# Nanobody mutations at a helix-and-strand surface of DnaJ

The surface covered by this nanobody combined a helical stretch of the target with nearby strands and loops. The target was the molecular chaperone DnaJ from the Telluria group, and the sequence may represent just one domain. None of these binders was made or assayed, so all structures and binding effects are predictions.

Target sequence: MKRFAIPLAAALTLAGAAHAQAQSADAPRPLGYTRVADALSALQKAPDAKVTHPDGWTVITVPKPELAVWSFVPKEHDAYPAVVRRLIRKTDKGTFVEMKVLCEAKQEPCRKLALQFQQMTAQMQQALAR

Starting nanobody: DVQLVESGGGLVQPGGSLRLSCAASESLSFLGNMAWYRQGPGEQRELVAVIFDLVLAYYADSVKGRFTISRDNAKNMVYLLMSNLRPEDTAVYYCNRLNGGPWGQGTQVTVSS

In silico complex, binder last:
Amino acid sequence: MKRFAIPLAAALTLAGAAHAQAQSADAPRPLGYTRVADALSALQKAPDAKVTHPDGWTVITVPKPELAVWSFVPKEHDAYPAVVRRLIRKTDKGTFVEMKVLCEAKQEPCRKLALQFQQMTAQMQQALAR
Amino acid sequence: DVQLVESGGGLVQPGGSLRLSCAASESLSFLGNMAWYRQGPGEQRELVAVIFDLVLAYYADSVKGRFTISRDNAKNMVYLLMSNLRPEDTAVYYCNRLNGGPWGQGTQVTVSS
């Protein structure tokens, strides 16, 4: 049985290996939104969500069913409007971070945002793998 | 580059509380990742808690619900609030950036009757 990454949404998930054993359980989690404004509105109302505003960003932490951090760029950010979801997934084979980006700005600011968060997510994944 | 100094350890009874502090020599970005690790006698260093940004915290299962990591960016400080301490929490505690360089001397926490 071959293992391979399931890199459907984010380039950073390509740094990790896909888990073929539990295909539906290990499938990438859909983002669930096509518009950043819809995500922001819904997540601010989510049960047990914690909302904070560090440095003008809106960061929403949703603890269940899987711990998710949603980071919304501020209005003055070149990639506005955008959100990055980092989802912490615990499996029998370890803890992984699945990152997805929804970015409605121009291509280059969106690409730069994704690269910045890919680097941060790789650090997070490295810490969690211990 | 950035120097990190741990403090706040000590001897406590089981069920007690301590707050560990980590002083950074320069300002840290809110997007930077900070962590607490611990190493018990004869054991490998293990991750205890991570704070991503200023608000997202992740904890080892052994400390979840008892420990709280936090960060005060204005003071260049990272904290670990430990409550309901157990003898198995006895260790030297270290803070570091996740891709951090050399480890500091740490701060000793001893939990005994």
């Amino acid at each position: 049985m071959k293992r391979f990454a399931i890199p459907l949404a984010a380039a950073l998930t390509l740094a990790g290996a896909a888990h073929a054993q539990a295909q539906s359980a290990d499938a990438p989690r859909p983002l669930g939104y096509t518009r950043v404004a819809d995500a922001l509105s819904a997540l601010q109302k989510a049960p047990d969500a914690k909302v904070t505003h560090p440095d003008g960003w809106t960061v929403i932490t949703v603890p269940k069913p899987e711990l998710a951090v949603w980071s919304f760029v501020p209005k003055e950010h070149d990639a506005y409007p955008a959100v990055v979801r980092r989802l912490i997934r615990k499996t029998d084979k370890g803890t992984f971070v699945e990152m997805k980006v929804l970015c409605e700005a121009k291509q280059e600011p969106c690409r730069k945002l994704a690269l910045q968060f890919q680097q941060m997510t790789a650090q997070m994944q490295q810490a969690l793998a211990r | 580059d950035v120097q990190l100094v741990e403090s706040g350890g000590g001897l406590v009874q089981p069920g007690g509380s301590l707050r560990l502090s980590c002083a950074a020599s320069e300002s840290l970005s809110f997007l930077g990742n900070m962590a607490w690790y611990r190493q018990g006698p004869g054991e490998q260093r293990e991750l205890v808690a991570v704070i991503f940004d200023l608000v997202l915290a992740y904890y080892a299962d052994s400390v979840k619900g008892r420990f709280t990591i936090s960060r005060d960016n204005a003071k260049n400080m990272v904290y670990l609030l430990m409550s309901n301490l157990r003898p198995e929490d006895t260790a030297v505690y270290y803070c570091n950036r996740l891709n951090g360089g050399p480890w500091g001397q740490g701060t000793q926490v001893t939990v005994s009757s």

Residues are numbered sequentially along each chain, without an antibody numbering scheme. All mutations were in the binder, and each variant was built on and compared with the reference, meaning the best design up to that point.

## Y58L

Y58 in CDR2, which lay against target K90 and L128, was changed to leucine. The variant scored above the starting design and became the reference.

L58 kept the contact with L128 but left K90. The pose shifted, bringing binder L54 onto target P54 and binder L56 onto target M124. A wholly nonpolar side chain may have suited L128 better, although the gain could also have come from the repositioning.

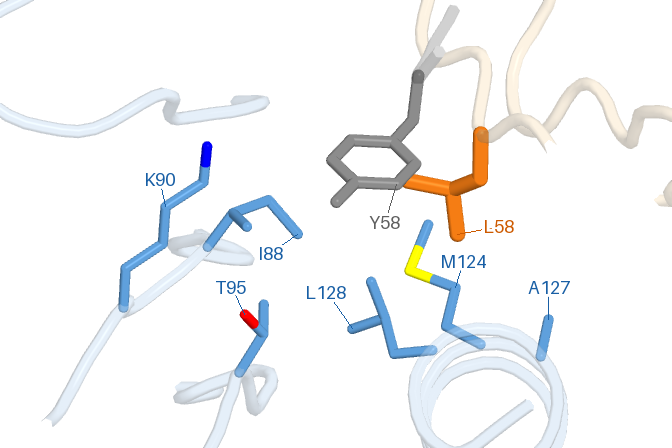
Y58L near target K90 and L128, with the old side chain in gray, the new one in orange and target residues in blue. These views use one predicted model apiece and draw its polar contacts as dashes; the text goes by what most predictions agree on, which may be fewer bonds.

## F30W

In CDR1, F30 rested on target P54, D55, W57 and V59, and was enlarged to tryptophan. The mutation was predicted to destabilize the complex and was dropped.

W30 met the same residues. Binder L47 gained target A127, while binder L54 lost target P54. The larger indole ring found no new partner and may have displaced the neighboring CDR2 loop.

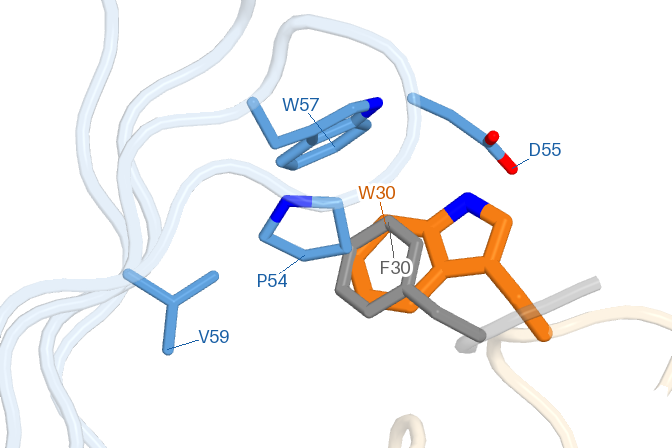
F30W beside target P54, D55, W57 and V59.

## G32T and L58F

G32T changed a CDR1 glycine with no consistent target contact, while L58F replaced the leucine touching target L128. The result was a better predicted binder, and both mutations entered the reference.

T32 likewise made no lasting contact, and F58 stayed on L128. Threonine may have stiffened the loop, or phenylalanine may have offered a broader nonpolar face. The contacts did not reveal which mutation mattered.

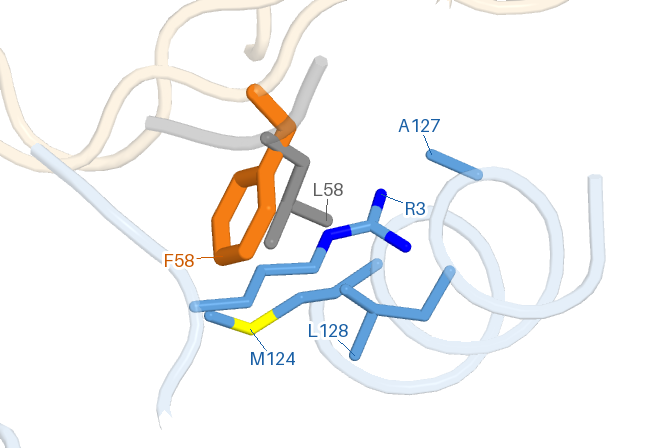
L58F with target M124, A127 and L128.

## F52Y and L98N

F52 in CDR2, lying on target M124 and A127, became tyrosine, and L98 in CDR3, lying on target Q123, became asparagine. This variant scored far below the reference and was set aside.

Y52 packed against M120, Q123 and M124 and hydrogen-bonded to the backbone of the latter two, but N98 only grazed Q123. Binder D53 gained a hydrogen bond to target S71, and binder N99 lost one to Q126. The new bonds may not have repaid the cost of burying polar groups and losing the leucine's packing.

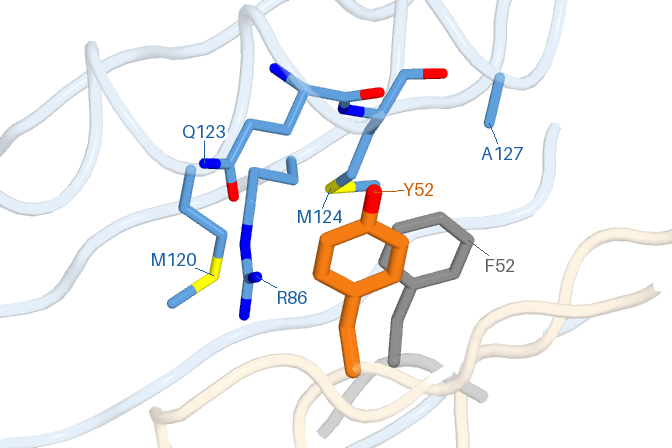
F52Y against target M120, Q123, M124 and A127.

## D53K and V55Y

Two CDR2 residues changed together: D53, which formed a salt bridge with target R86, became lysine, and V55, which brushed target T61, became tyrosine. The pair was expected to reduce affinity sharply and was not kept.

No reliable binding pose emerged. A lysine would have put a positive charge beside R86, a plausible source of repulsion, but the bulky tyrosine could also have crowded the strands.

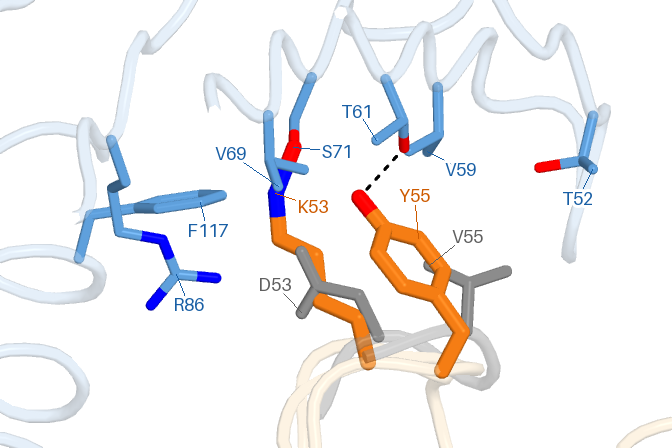
D53K and V55Y among target V59, T61, S71 and R86.

## L31F

L31 in CDR1 touched target W57, F117 and M120, and was replaced by phenylalanine. The mutation was predicted to stabilize the complex, giving a new reference.

F31 kept those partners and added Q116. Binder F30 moved from target P54 and D55, giving up a backbone hydrogen bond, onto F117 and M120, and binder D53 gained a hydrogen bond to target S71. A flat ring probably fitted this aromatic and methionine-rich patch better than a branched chain.

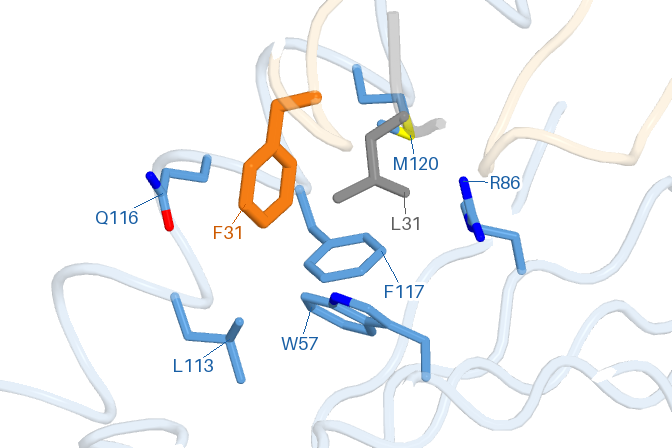
L31F beside target W57, Q116, F117 and M120.

## F52L

Binder F52, now spread across target M120, Q123 and M124, was changed to leucine. The variant was a much poorer predicted binder, so the phenylalanine stayed.

The complex could not be modelled with confidence. Since this was the only mutation, hydrophobicity alone seemed insufficient here, and the breadth of the ring probably mattered for covering the helix.

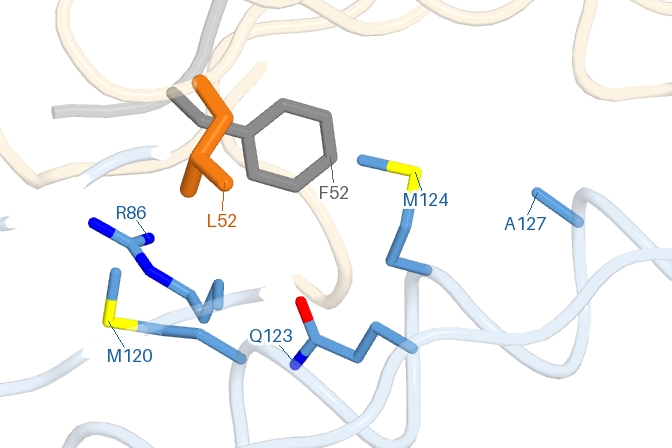
F52L near target M120, Q123 and M124.

## F52I and F58Y

Isoleucine replaced the same F52 on the target helix, and tyrosine replaced F58, which contacted target I88 and L128. Together they scored far below the reference, and neither was retained.

The pose was again too uncertain to read. Losing the ring at position 52 could have been enough, as with F52L, so the effect of the hydroxyl at position 58 remained unresolved.

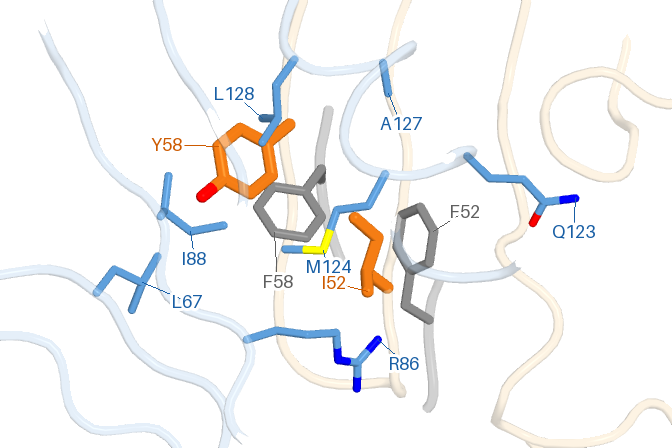
F52I and F58Y with target I88, Q123, M124 and L128.

## L98S

Binder L98, whose side chain leaned on target Q123, was shortened to serine. A large reduction in affinity was predicted, and the reference was unchanged.

There was no dependable pose to inspect. Glutamine has a nonpolar stem beneath its amide, and a small polar residue probably could not cover it as leucine had.

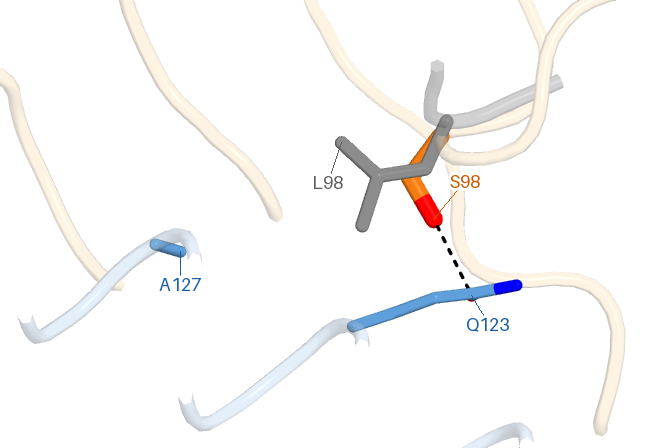
L98S next to target Q123 and A127.

## N99V

N99 in CDR3 hydrogen-bonded to target Q126 and was mutated to valine. The change was predicted to destabilize the complex strongly and was discarded.

V99 packed on Q123 instead, having no side-chain group able to make that bond. Binder F30 also slid from target F117 and M120 back to P54 and D55. Losing a polar anchor may have altered how the whole nanobody sat.

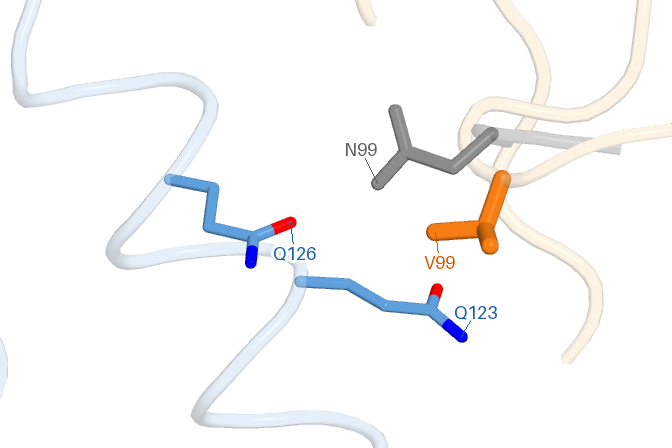
N99V alongside target Q123 and Q126.

## F30V and L98Q

F30V replaced the ring lying on target W57, F117 and M120, and L98Q replaced the leucine on target Q123. The combination made a far poorer predicted binder and was not carried forward.

V30 made only glancing contact with target P54 and D55. Q98 still packed on Q123 and hydrogen-bonded to its backbone, while binder V55 exchanged target P54 and V59 for T52. Lost aromatic packing was a likely cost, though a polar residue at position 98 may also have contributed.

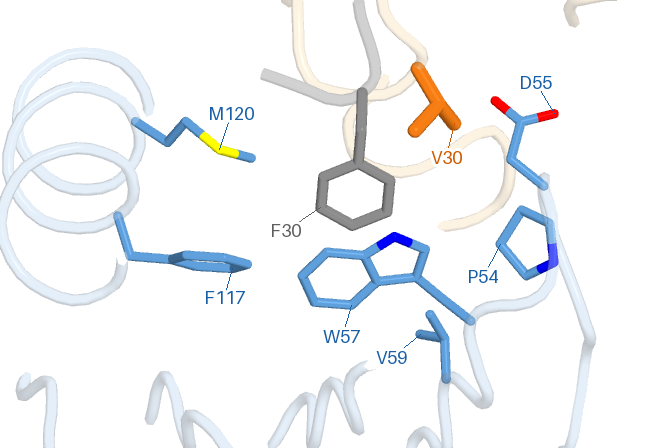
F30V with target P54, D55, W57, F117 and M120.

## V50I and L54W

In CDR2, V50 scarcely reached target A127 and became isoleucine, while L54 sat on target P54 and D55 and became tryptophan. The variant fell far below the reference in predicted binding, and both mutations were dropped.

Neither larger side chain found a new partner. Binder F30 left target F117 and M120 for P54, D55 and V59, and binder F52 lost target Q123. Extra bulk at either position may have levered the binder away from the helix.

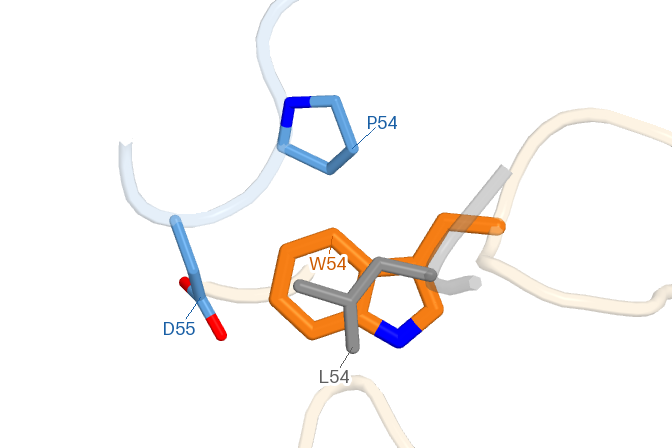
L54W at target P54 and D55.

## F31M

Methionine replaced binder F31, which contacted target W57, Q116, F117 and M120. This was expected to reduce affinity greatly, and F31 was retained.

M31 held all of these except Q116. Once more binder F30 retreated from the helix to target P54 and D55, and binder F52 lost target Q123. Like the original leucine, the flexible chain seemed less able than a ring to support the neighboring packing.

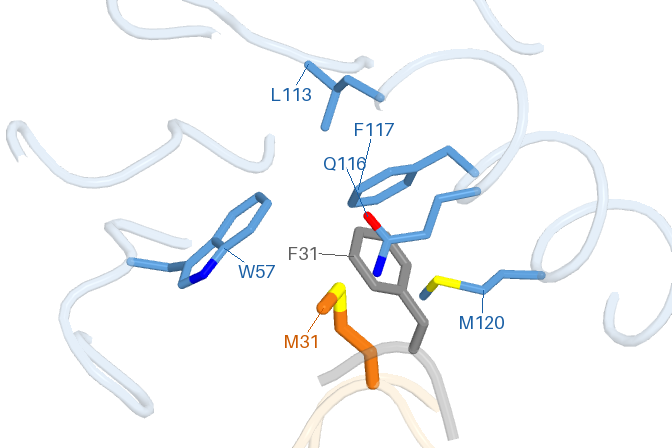
F31M among target W57, Q116, F117 and M120.

## F31Y

The same F31, between target W57 and the helix, was changed to tyrosine. The variant scored about level with the reference, which kept its phenylalanine.

Y31 preserved the ring's contacts and added a hydrogen bond to target H77. The backbone of binder L98 gained a bond to target Q123, while binder F30 lost target M120. The ring appeared to be the useful feature, with no net benefit from the hydroxyl.

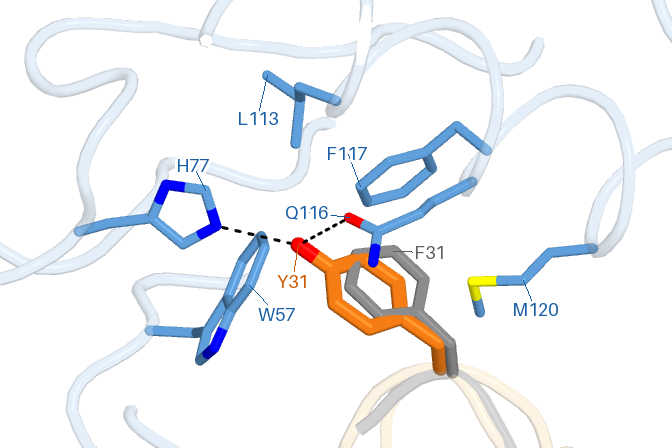
F31Y with target W57, H77, Q116, F117 and M120.

## F30Y and L54I

F30, on target W57, F117 and M120, became tyrosine, and binder L54, on target P54 and D55, became isoleucine. The pair was expected to enhance affinity and was adopted as the reference.

Y30 kept its partners, added V59 and hydrogen-bonded to target S71. I54 touched the same residues as leucine, and framework N73 gained packing on target D55. Tyrosine may have supplied a polar anchor without tryptophan's bulk, but neither mutation was tried alone.

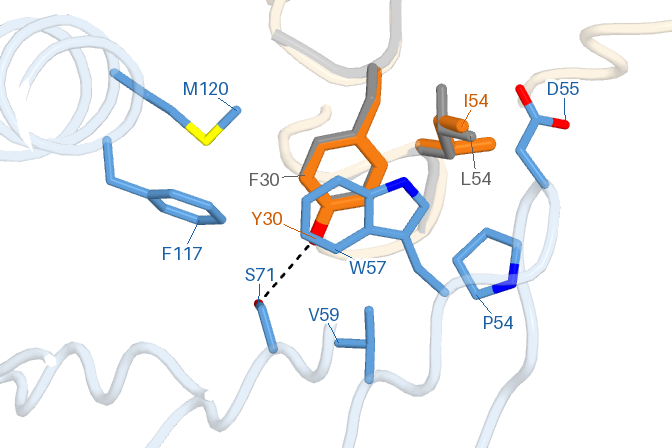
F30Y and L54I with target P54, D55, W57, S71, F117 and M120.

## The final design

The best design overall carried F30Y, L31F, G32T, L54I and Y58F relative to the start. It was a far better predicted binder, with a confidently modelled interface.

Final nanobody: DVQLVESGGGLVQPGGSLRLSCAASESLSYFTNMAWYRQGPGEQRELVAVIFDIVLAFYADSVKGRFTISRDNAKNMVYLLMSNLRPEDTAVYYCNRLNGGPWGQGTQVTVSS

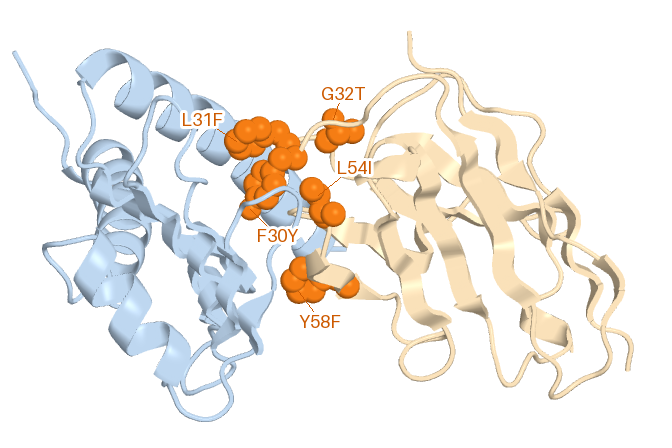
The whole final complex, with the target in pale blue, the binder in pale orange and side chains differing from the start as orange spheres.

## What this target wants from a binder

The predictions favored aromatic rings at binder positions 30 and 31, against target W57, F117 and M120. Position 31 accepted phenylalanine or tyrosine and did worse with leucine or methionine. At position 30, tyrosine reaching target S71 belonged to the best design, whereas tryptophan was unfavorable.

Along the helix, the predictions favored binder F52 on target Q123 and M124, L98 on Q123, and N99 bonding to Q126. Leucine at 52, serine at 98 and valine at 99 each carried a large predicted cost. The best design also used binder N33 to hydrogen-bond with target Q123, D53 to pair with R86 and S71, and F58 to cover I88 and L128.

On weaker evidence from paired mutations, the predictions argued against a positive charge at 53, bulky rings at 54 or 55, and a small residue at 30. Added hydrogen bonds did not rescue variants that gave up nonpolar packing.